Designing a minibinder against S-adenosylmethionine decarboxylase proenzyme

A site made of a strand, helices and loops poses a mixed chemical problem: backbone groups need hydrogen-bond partners, nonpolar side chains favor burial, and nearby charges need water or a countercharge. Here the site belonged to S-adenosylmethionine decarboxylase proenzyme from Acidaminococcaceae, and the binder had 80 residues. Every structure and effect described came from computational prediction, not measurement.

Target sequence: MLKTGLLVAADLYGCAEDALAQSALKSVLEEFAKAAHMYMQSIRTEQEDESNYGIYSICKAGHIILHVNYEKGFVSIDGFSCSEEADPEKLVRELCRFLSPDKMKLTYVDRGDFGKKADMKPRHRNKSRKITQMRNMTKRFGKLLIKPKSL

Starting binder: GEARAKVKGNSVTIKYKVGGKDKWVEVVSEEPPETIFMKAAEMFPFMEPVEDEIKEVKLERDEDDDDEDDIIIILEVRRV

The predicted pose of the binder on its target:
């Protein structure tokens, strides 16, 4: 059973220069993703400009995205999964260890934490018409209408 | 050495000096502050291999900070 997901976002500053090489980082990413049970399905590297490249991986019920700036020694990491087996926190932690930054910020985002269990179902659309249907709709609106608070 | 940690709302920052160079970790989460602190502390050793271990945690309120949500944590690092 899938969960609604956990995103772990990391911003790393002053990363070790030798850790920024595409081949090195891609290799350890594959190793760390396997250890974290992210179940990578594909991986793509894209040179964005002279100083920037990205690594994009589609995982089973998740993804891993890195953006690297050679000149600044900066790396951003997104580790996301809806899988109970996957451990995006472990993945990001191992990447941070390899990159050895001087300064880092990690942000944890639980997905779906705004709703209740009753909110976790598809909305059913109704195509009712006519006066009899309007009378029933008025009673339904009176019982079903809930005004959420702003925010 | 000494590490300083600041807890503010849903953010914990730990700053530590290694060989004269500042290192720090900030963790932002909606979890309770104690949990956020542990996540930040666990990330700190991964930034650089350090033989010292954190052996003692002392909690002190920052006298110059008038935000009641802030907690200053003084970490005392000892060698094993």
């Amino acid at each position: 059973m899938l969960k609604t997901g956990l995103l772990v976002a990391a911003d790393l500053y002053g990363c070790a220069e030798d850790a920024l090489a595409q081949s090195a980082l891609k290799s350890v990413l594959e190793e760390f993703a396997k250890a974290a049970h992210m179940y990578m399905q594909s991986i793509r590297t894209e040179q964005e400009d002279e100083s920037n490249y990205g690594i994009y991986s589609i995982c089973k019920a998740g993804h891993i995205i890195l953006h690297v700036n050679y000149e600044k020694g900066f790396v951003s990491i997104d580790g996301f999964s809806c899988s109970e087996e996957a451990d995006p926190e472990k993945l990001v932690r191992e990447l941070c260890r390899f990159l050895s930054p001087d300064k880092m910020k990690l942000t944890y985002v639980d997905r779906g934490d705004f709703g209740k269990k009753a909110d976790m179902k598809p909305r059913h659309r109704n195509k009712s018409r006519k006066i009899t249907q309007m009378r029933n709709m008025t009673k339904r609106f009176g019982k079903l209408l809930i005004k959420p608070k702003s925010l | 050495g000494e590490a300083r940690a600041k807890v503010k709302g849903n953010s914990v920052t730990i700053k530590y000096k290694v060989g004269g160079k500042d290192k720090w970790v900030e963790v932002v989460s909606e979890e309770p502050p104690e949990t956020i602190f542990m996540k930040a502390a666990e990330m700190f050793p991964f930034m650089e291999p350090v033989e010292d271990e954190i052996k003692e945690v002392k909690l002190e309120r920052d006298e110059d900070d008038d935000d009641e949500d802030d907690i200053i944590i003084i970490l005392e690092v000892r060698r094993v």

Each candidate was made from, and compared with, the best design so far, called the reference. All swaps were in the binder, and all residues numbered above 80 belonged to the target. At the start, binder Trp24, Glu26 and Val28, in the third strand, made backbone hydrogen bonds along the target strand from Asp102 to Tyr108.

Candidate 1. Trp24→Tyr with Val27→Trp was expected to hurt. In the reference, these third-strand residues lay against target Lys103 and Tyr108, respectively. The candidate could not be placed reliably. Crowding by the new tryptophan was plausible, but the two effects were not separated.

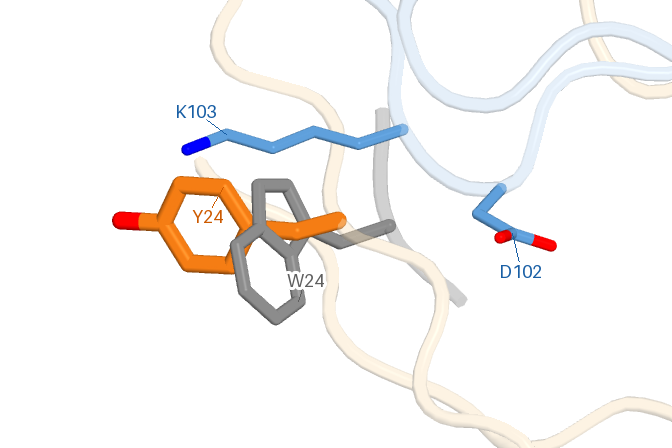
Trp24→Tyr laid onto the earlier pose near target Asp102 and Lys103, with the old side chain gray, the new one orange and target residues blue. Dashes in these pictures mark polar contacts in a single prediction; the discussion ignores those that don't recur across predictions.

Candidate 2. Lys23→His left predicted binding about the same and was not kept. The third-strand lysine had formed a salt bridge with target Asp102, whereas histidine hydrogen-bonded to that residue's backbone. One polar interaction apparently compensated for the other.

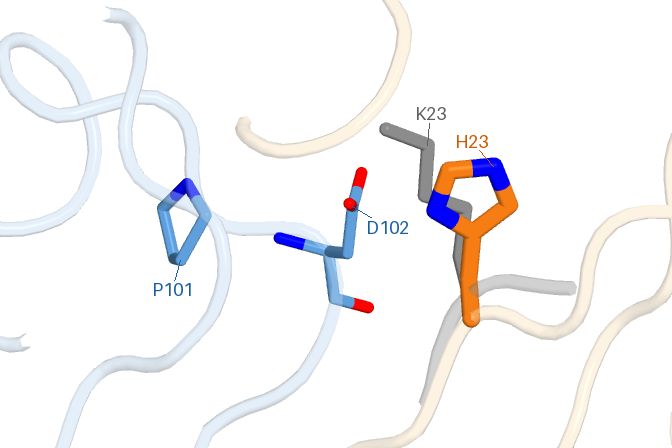
Lys23→His beside target Pro101 and Asp102.

Candidate 3. Together, Asp22→Phe and Lys23→Glu were predicted to destabilize the complex. In the third strand, Asp22 had only grazed target Asp102, while Lys23 had paired with its charge. No dependable structure emerged. Glutamate may have repelled the aspartate, although phenylalanine could also have contributed.

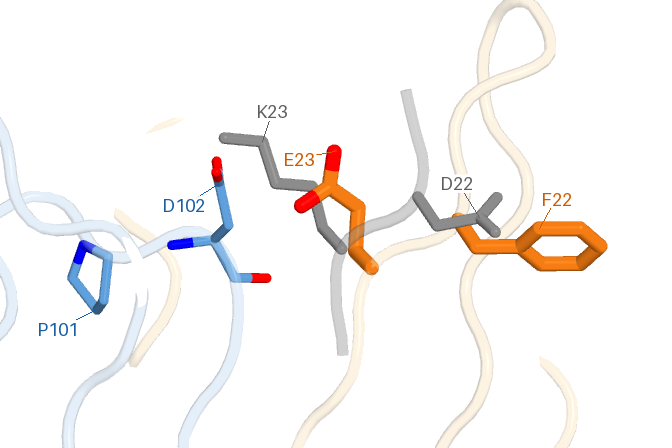
Lys23→Glu and Asp22→Phe near target Pro101 and Asp102.

Candidate 4. Lys21→Glu plus Glu26→Pro was predicted to diminish binding. Lys21 had made another salt bridge to target Asp102, and Glu26 had bonded to the backbone of Met104 and Leu106. The new arrangement was uncertain, but either swap could have disturbed the strand pairing: one reversed a charge, and the other removed a backbone hydrogen-bond donor.

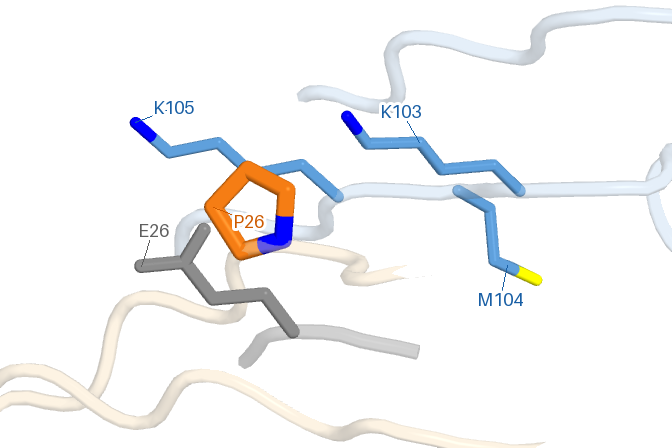
Glu26→Pro laid onto the earlier pose, with target Lys103, Met104 and Lys105.

Candidate 5. Asp69→Leu was expected to help, and this design became the reference. Neither side chain at this fifth-strand position touched the target steadily. The binder shifted, however, bringing its helix residue Pro33 against target Met137, while Glu34 gained a salt bridge to Arg140 and contact with Phe141. The benefit therefore seemed indirect.

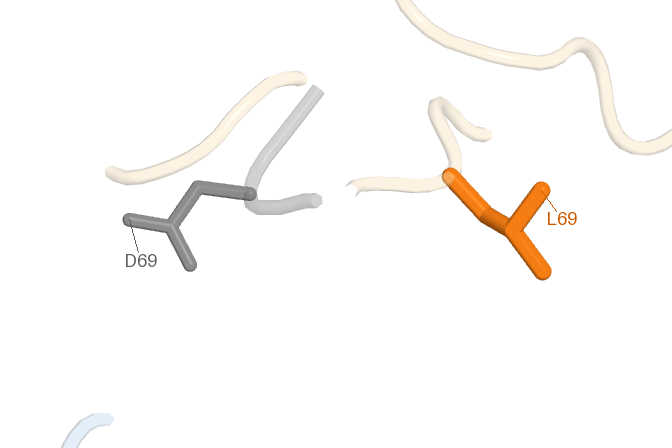
Asp69→Leu with the old binder laid onto the new pose and no target residue close enough to draw.

Candidate 6. Val25→Ile was predicted to destabilize the complex severely. Valine in the third strand had rested on target Met104, and the isoleucine version found no convincing placement. Since isoleucine adds just one methylene group, the result suggested very little spare room.

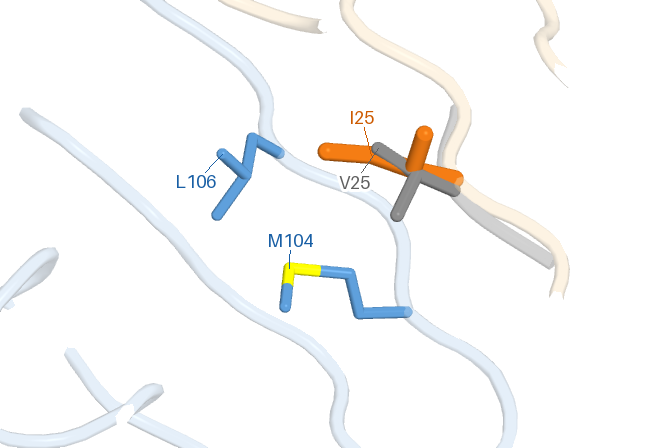
Val25→Ile beside target Met104 and Leu106.

Candidate 7. With Val27→Arg and Lys55→Ala, binding was predicted to diminish sharply. Val27 had contacted target Tyr108, whereas Lys55, in the fourth strand, had no lasting partner. The complex could not be modelled with confidence. As in candidate 1, a large residue at position 27 may have fitted poorly, but again a second swap clouded the cause.

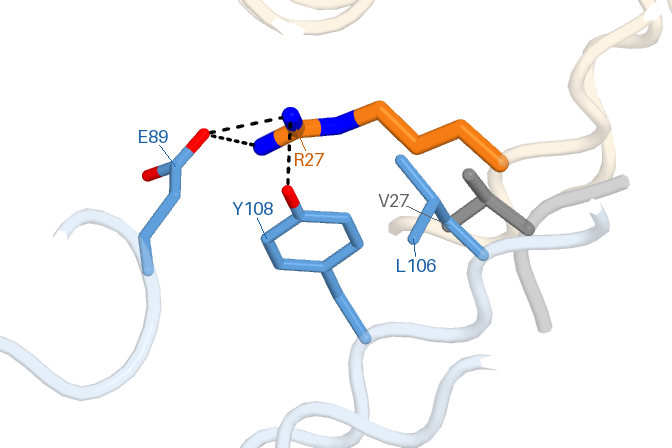
Val27→Arg among target Glu89, Leu106 and Tyr108.

Candidate 8. Trp24→Glu was expected to make little difference, and the reference stood. Glutamate preserved the backbone bonds to target Asp102 and Met104 and the contact with Lys103, suggesting that the aromatic ring was dispensable. The binder moved and lost the helix contacts gained in candidate 5, so those alone did not explain the rankings.

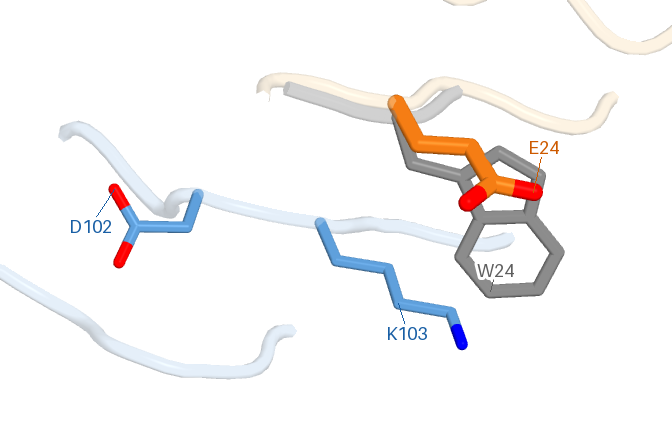
Trp24→Glu beside target Asp102 and Lys103.

Candidate 9. The pairing of Trp24→Tyr and Glu42→Gln was expected to hurt. Tyrosine retained the strand contacts. In the binder helix, Glu42 had formed a salt bridge with target Arg93 and a backbone hydrogen bond to Arg97, but neutral glutamine merely brushed Glu89 and Arg93. A shift brought binder Met43 onto Leu106 and removed the contacts gained in candidate 5. Losing the charge was a plausible cause, though untested alone.

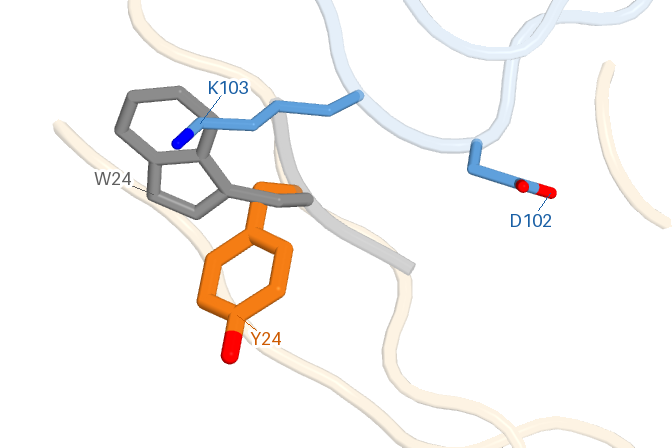
Trp24→Tyr beside target Asp102 and Lys103.

Candidate 10. Val25→Glu was predicted to diminish binding greatly. Valine had covered target Met104, and no trustworthy pose remained without it. Burying a carboxylate against methionine would be costly, and glutamate, like isoleucine, may also have been too long.

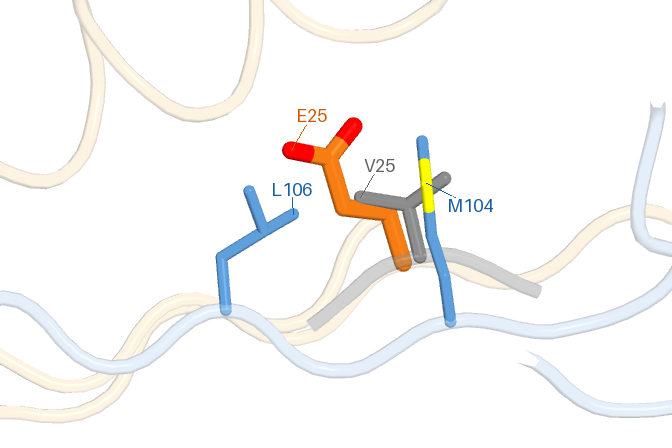
Val25→Glu beside target Met104 and Leu106.

Candidate 11. After Glu34→Tyr, predicted binding was essentially unchanged, and the swap was set aside. Tyrosine kept neither the salt bridge to target Arg140 nor the contact with Phe141. As the binder moved, Pro33 left Met137, and Phe37 and Ile73 left Phe141. The contacts did not explain why this was tolerated.

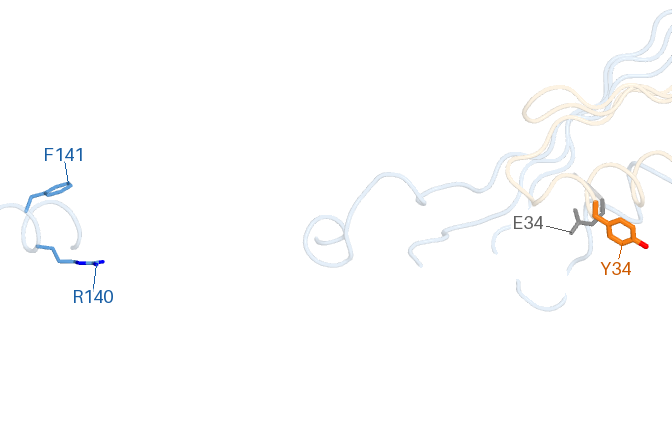
Glu34→Tyr near target Arg140 and Phe141.

Candidate 12. Asn10→Phe was expected to hurt badly. This loop asparagine had no persistent target contact, and the candidate's placement was unresolved, so contacts offered no explanation. Asparagine often supports turns, and phenylalanine might have disturbed the binder's own fold.

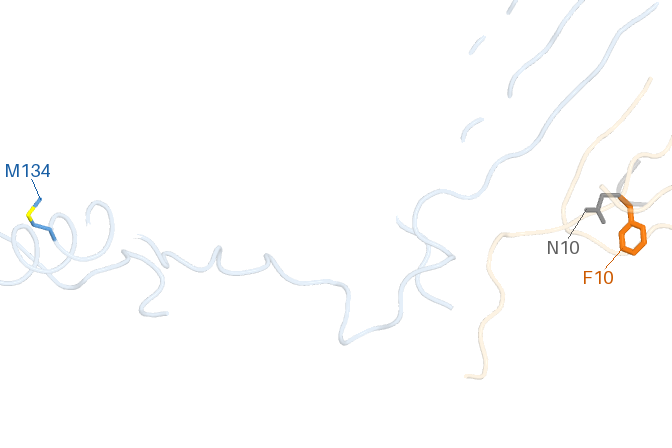
Asn10→Phe near target Met134.

Candidate 13. Asp52→Glu with Ile54→Val was predicted to destabilize the complex. In the fourth strand, neither acid at position 52 engaged the target steadily, and the shorter valine lost isoleucine's contact with target Leu145. The helix contacts from candidate 5 also vanished as the pose changed. Reduced nonpolar burial may have mattered, but neither swap was isolated.

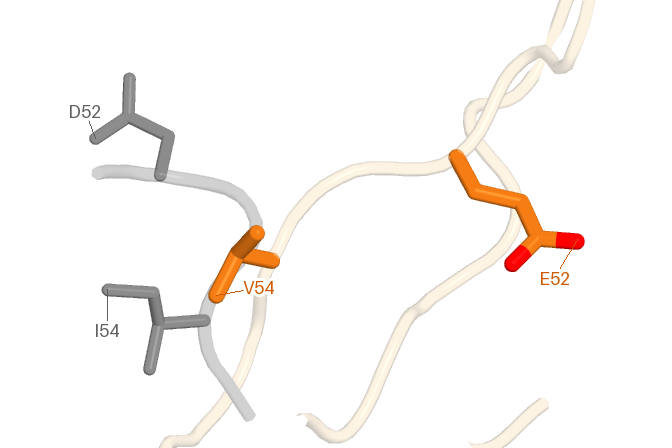
Ile54→Val and Asp52→Glu with the old binder laid onto the new pose and no target residue close enough to draw.

Candidate 14. Glu34→Gly was expected to hurt. Contacts with target Arg140 and Phe141 disappeared, and binder Pro33, Phe37 and Glu42 also lost interactions, although Met47 reached Ser100 and Met104 in the shifted pose. Because tyrosine had given up the same salt bridge harmlessly, glycine's tendency to loosen helices was the likelier explanation.

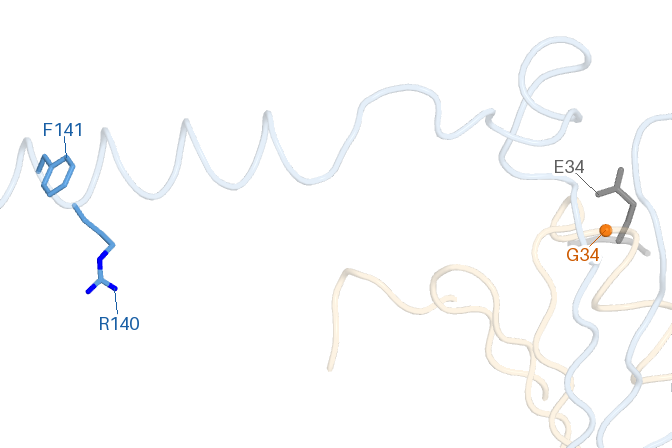
Glu34→Gly near target Arg140 and Phe141.

Candidate 15. Asp52→Val was predicted to boost binding greatly and joined Leu69 in the new reference. Aspartate had lacked a steady partner, whereas valine made a backbone-to-backbone hydrogen bond with target Ile146. Valine favors extended strands and nonpolar neighbors, which may have helped it settle against this loop. In the adjusted pose, binder Val27 met Leu106, Glu34 met Met137 and Met38 met Phe141. The Pro33–Met137 contact, Glu34–Arg140 salt bridge and Glu42–Arg97 hydrogen bond were lost.

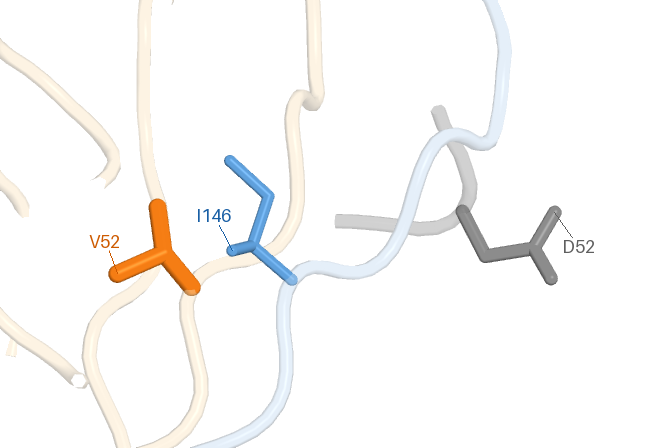
Asp52→Val beside target Ile146, with the old binder laid onto the new pose.

Candidate 16. Trp24→Glu with Pro45→Met was predicted to stabilize the complex, and both were kept. Position 24 held its strand contacts. In the helix, Pro45 had touched target Ile146, Lys147 and Pro148, while methionine touched only Ile146. The binder shifted, adding contacts from Val7 to Phe141, Val28 to Lys105 and Pro33 to Met137. It lost the Glu34–Met137 and Met38–Phe141 contacts and the Lys39–Glu89 salt bridge. Removing proline may have eased the helix, but Glu24 had been tested alone only in an earlier reference, so the credit stayed with the pair.

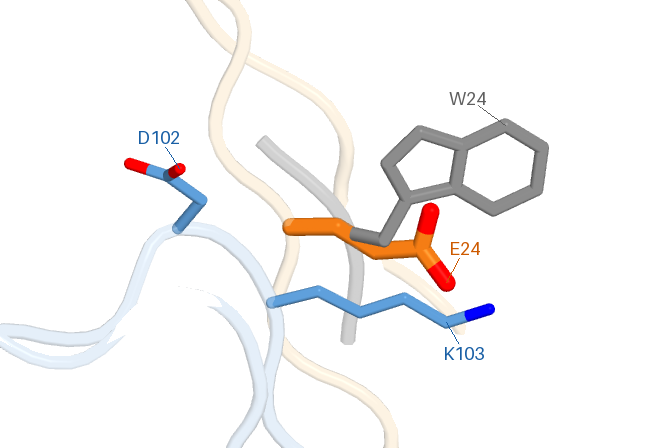
Trp24→Glu beside target Asp102 and Lys103.

Candidate 16 was the best overall, carrying Trp24→Glu, Pro45→Met, Asp52→Val and Asp69→Leu, and its predicted binding was far better than that of the start.

Final binder: GEARAKVKGNSVTIKYKVGGKDKEVEVVSEEPPETIFMKAAEMFMFMEPVEVEIKEVKLERDEDDDDELDIIIILEVRRV

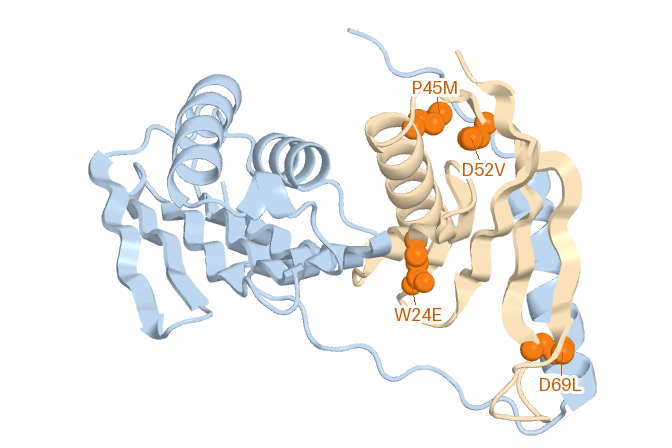
The final complex, with the target pale blue, the binder pale orange and side chains that differ from the start as orange spheres.

The predictions favored a binder strand paired with target Asp102 through Tyr108 by the backbones of positions 24, 26 and 28. Position 24 accepted tryptophan or glutamate, whereas small, nonpolar valine was preferred at 25, against Met104, and probably at 27, against Tyr108. Lysines at 21 and 23 complemented Asp102, with histidine tolerated at 23. Elsewhere, the favored design was largely nonpolar at the interface: binder Met43 and Met47 covered target Cys96 and Met104, Phe37, Ile71 and Ile73 met Phe141, Leu69 reached Met134, and Met45, Val52 and Ile54 gathered around Ile146.

The predictions argued against isoleucine or glutamate at binder position 25, glycine at 34 and phenylalanine at 10. Less certainly, because the swaps came in pairs, they disfavored acids at 21 and 23, proline at 26, bulky residues at 27, loss of charge at 42 and a shorter side chain at 54.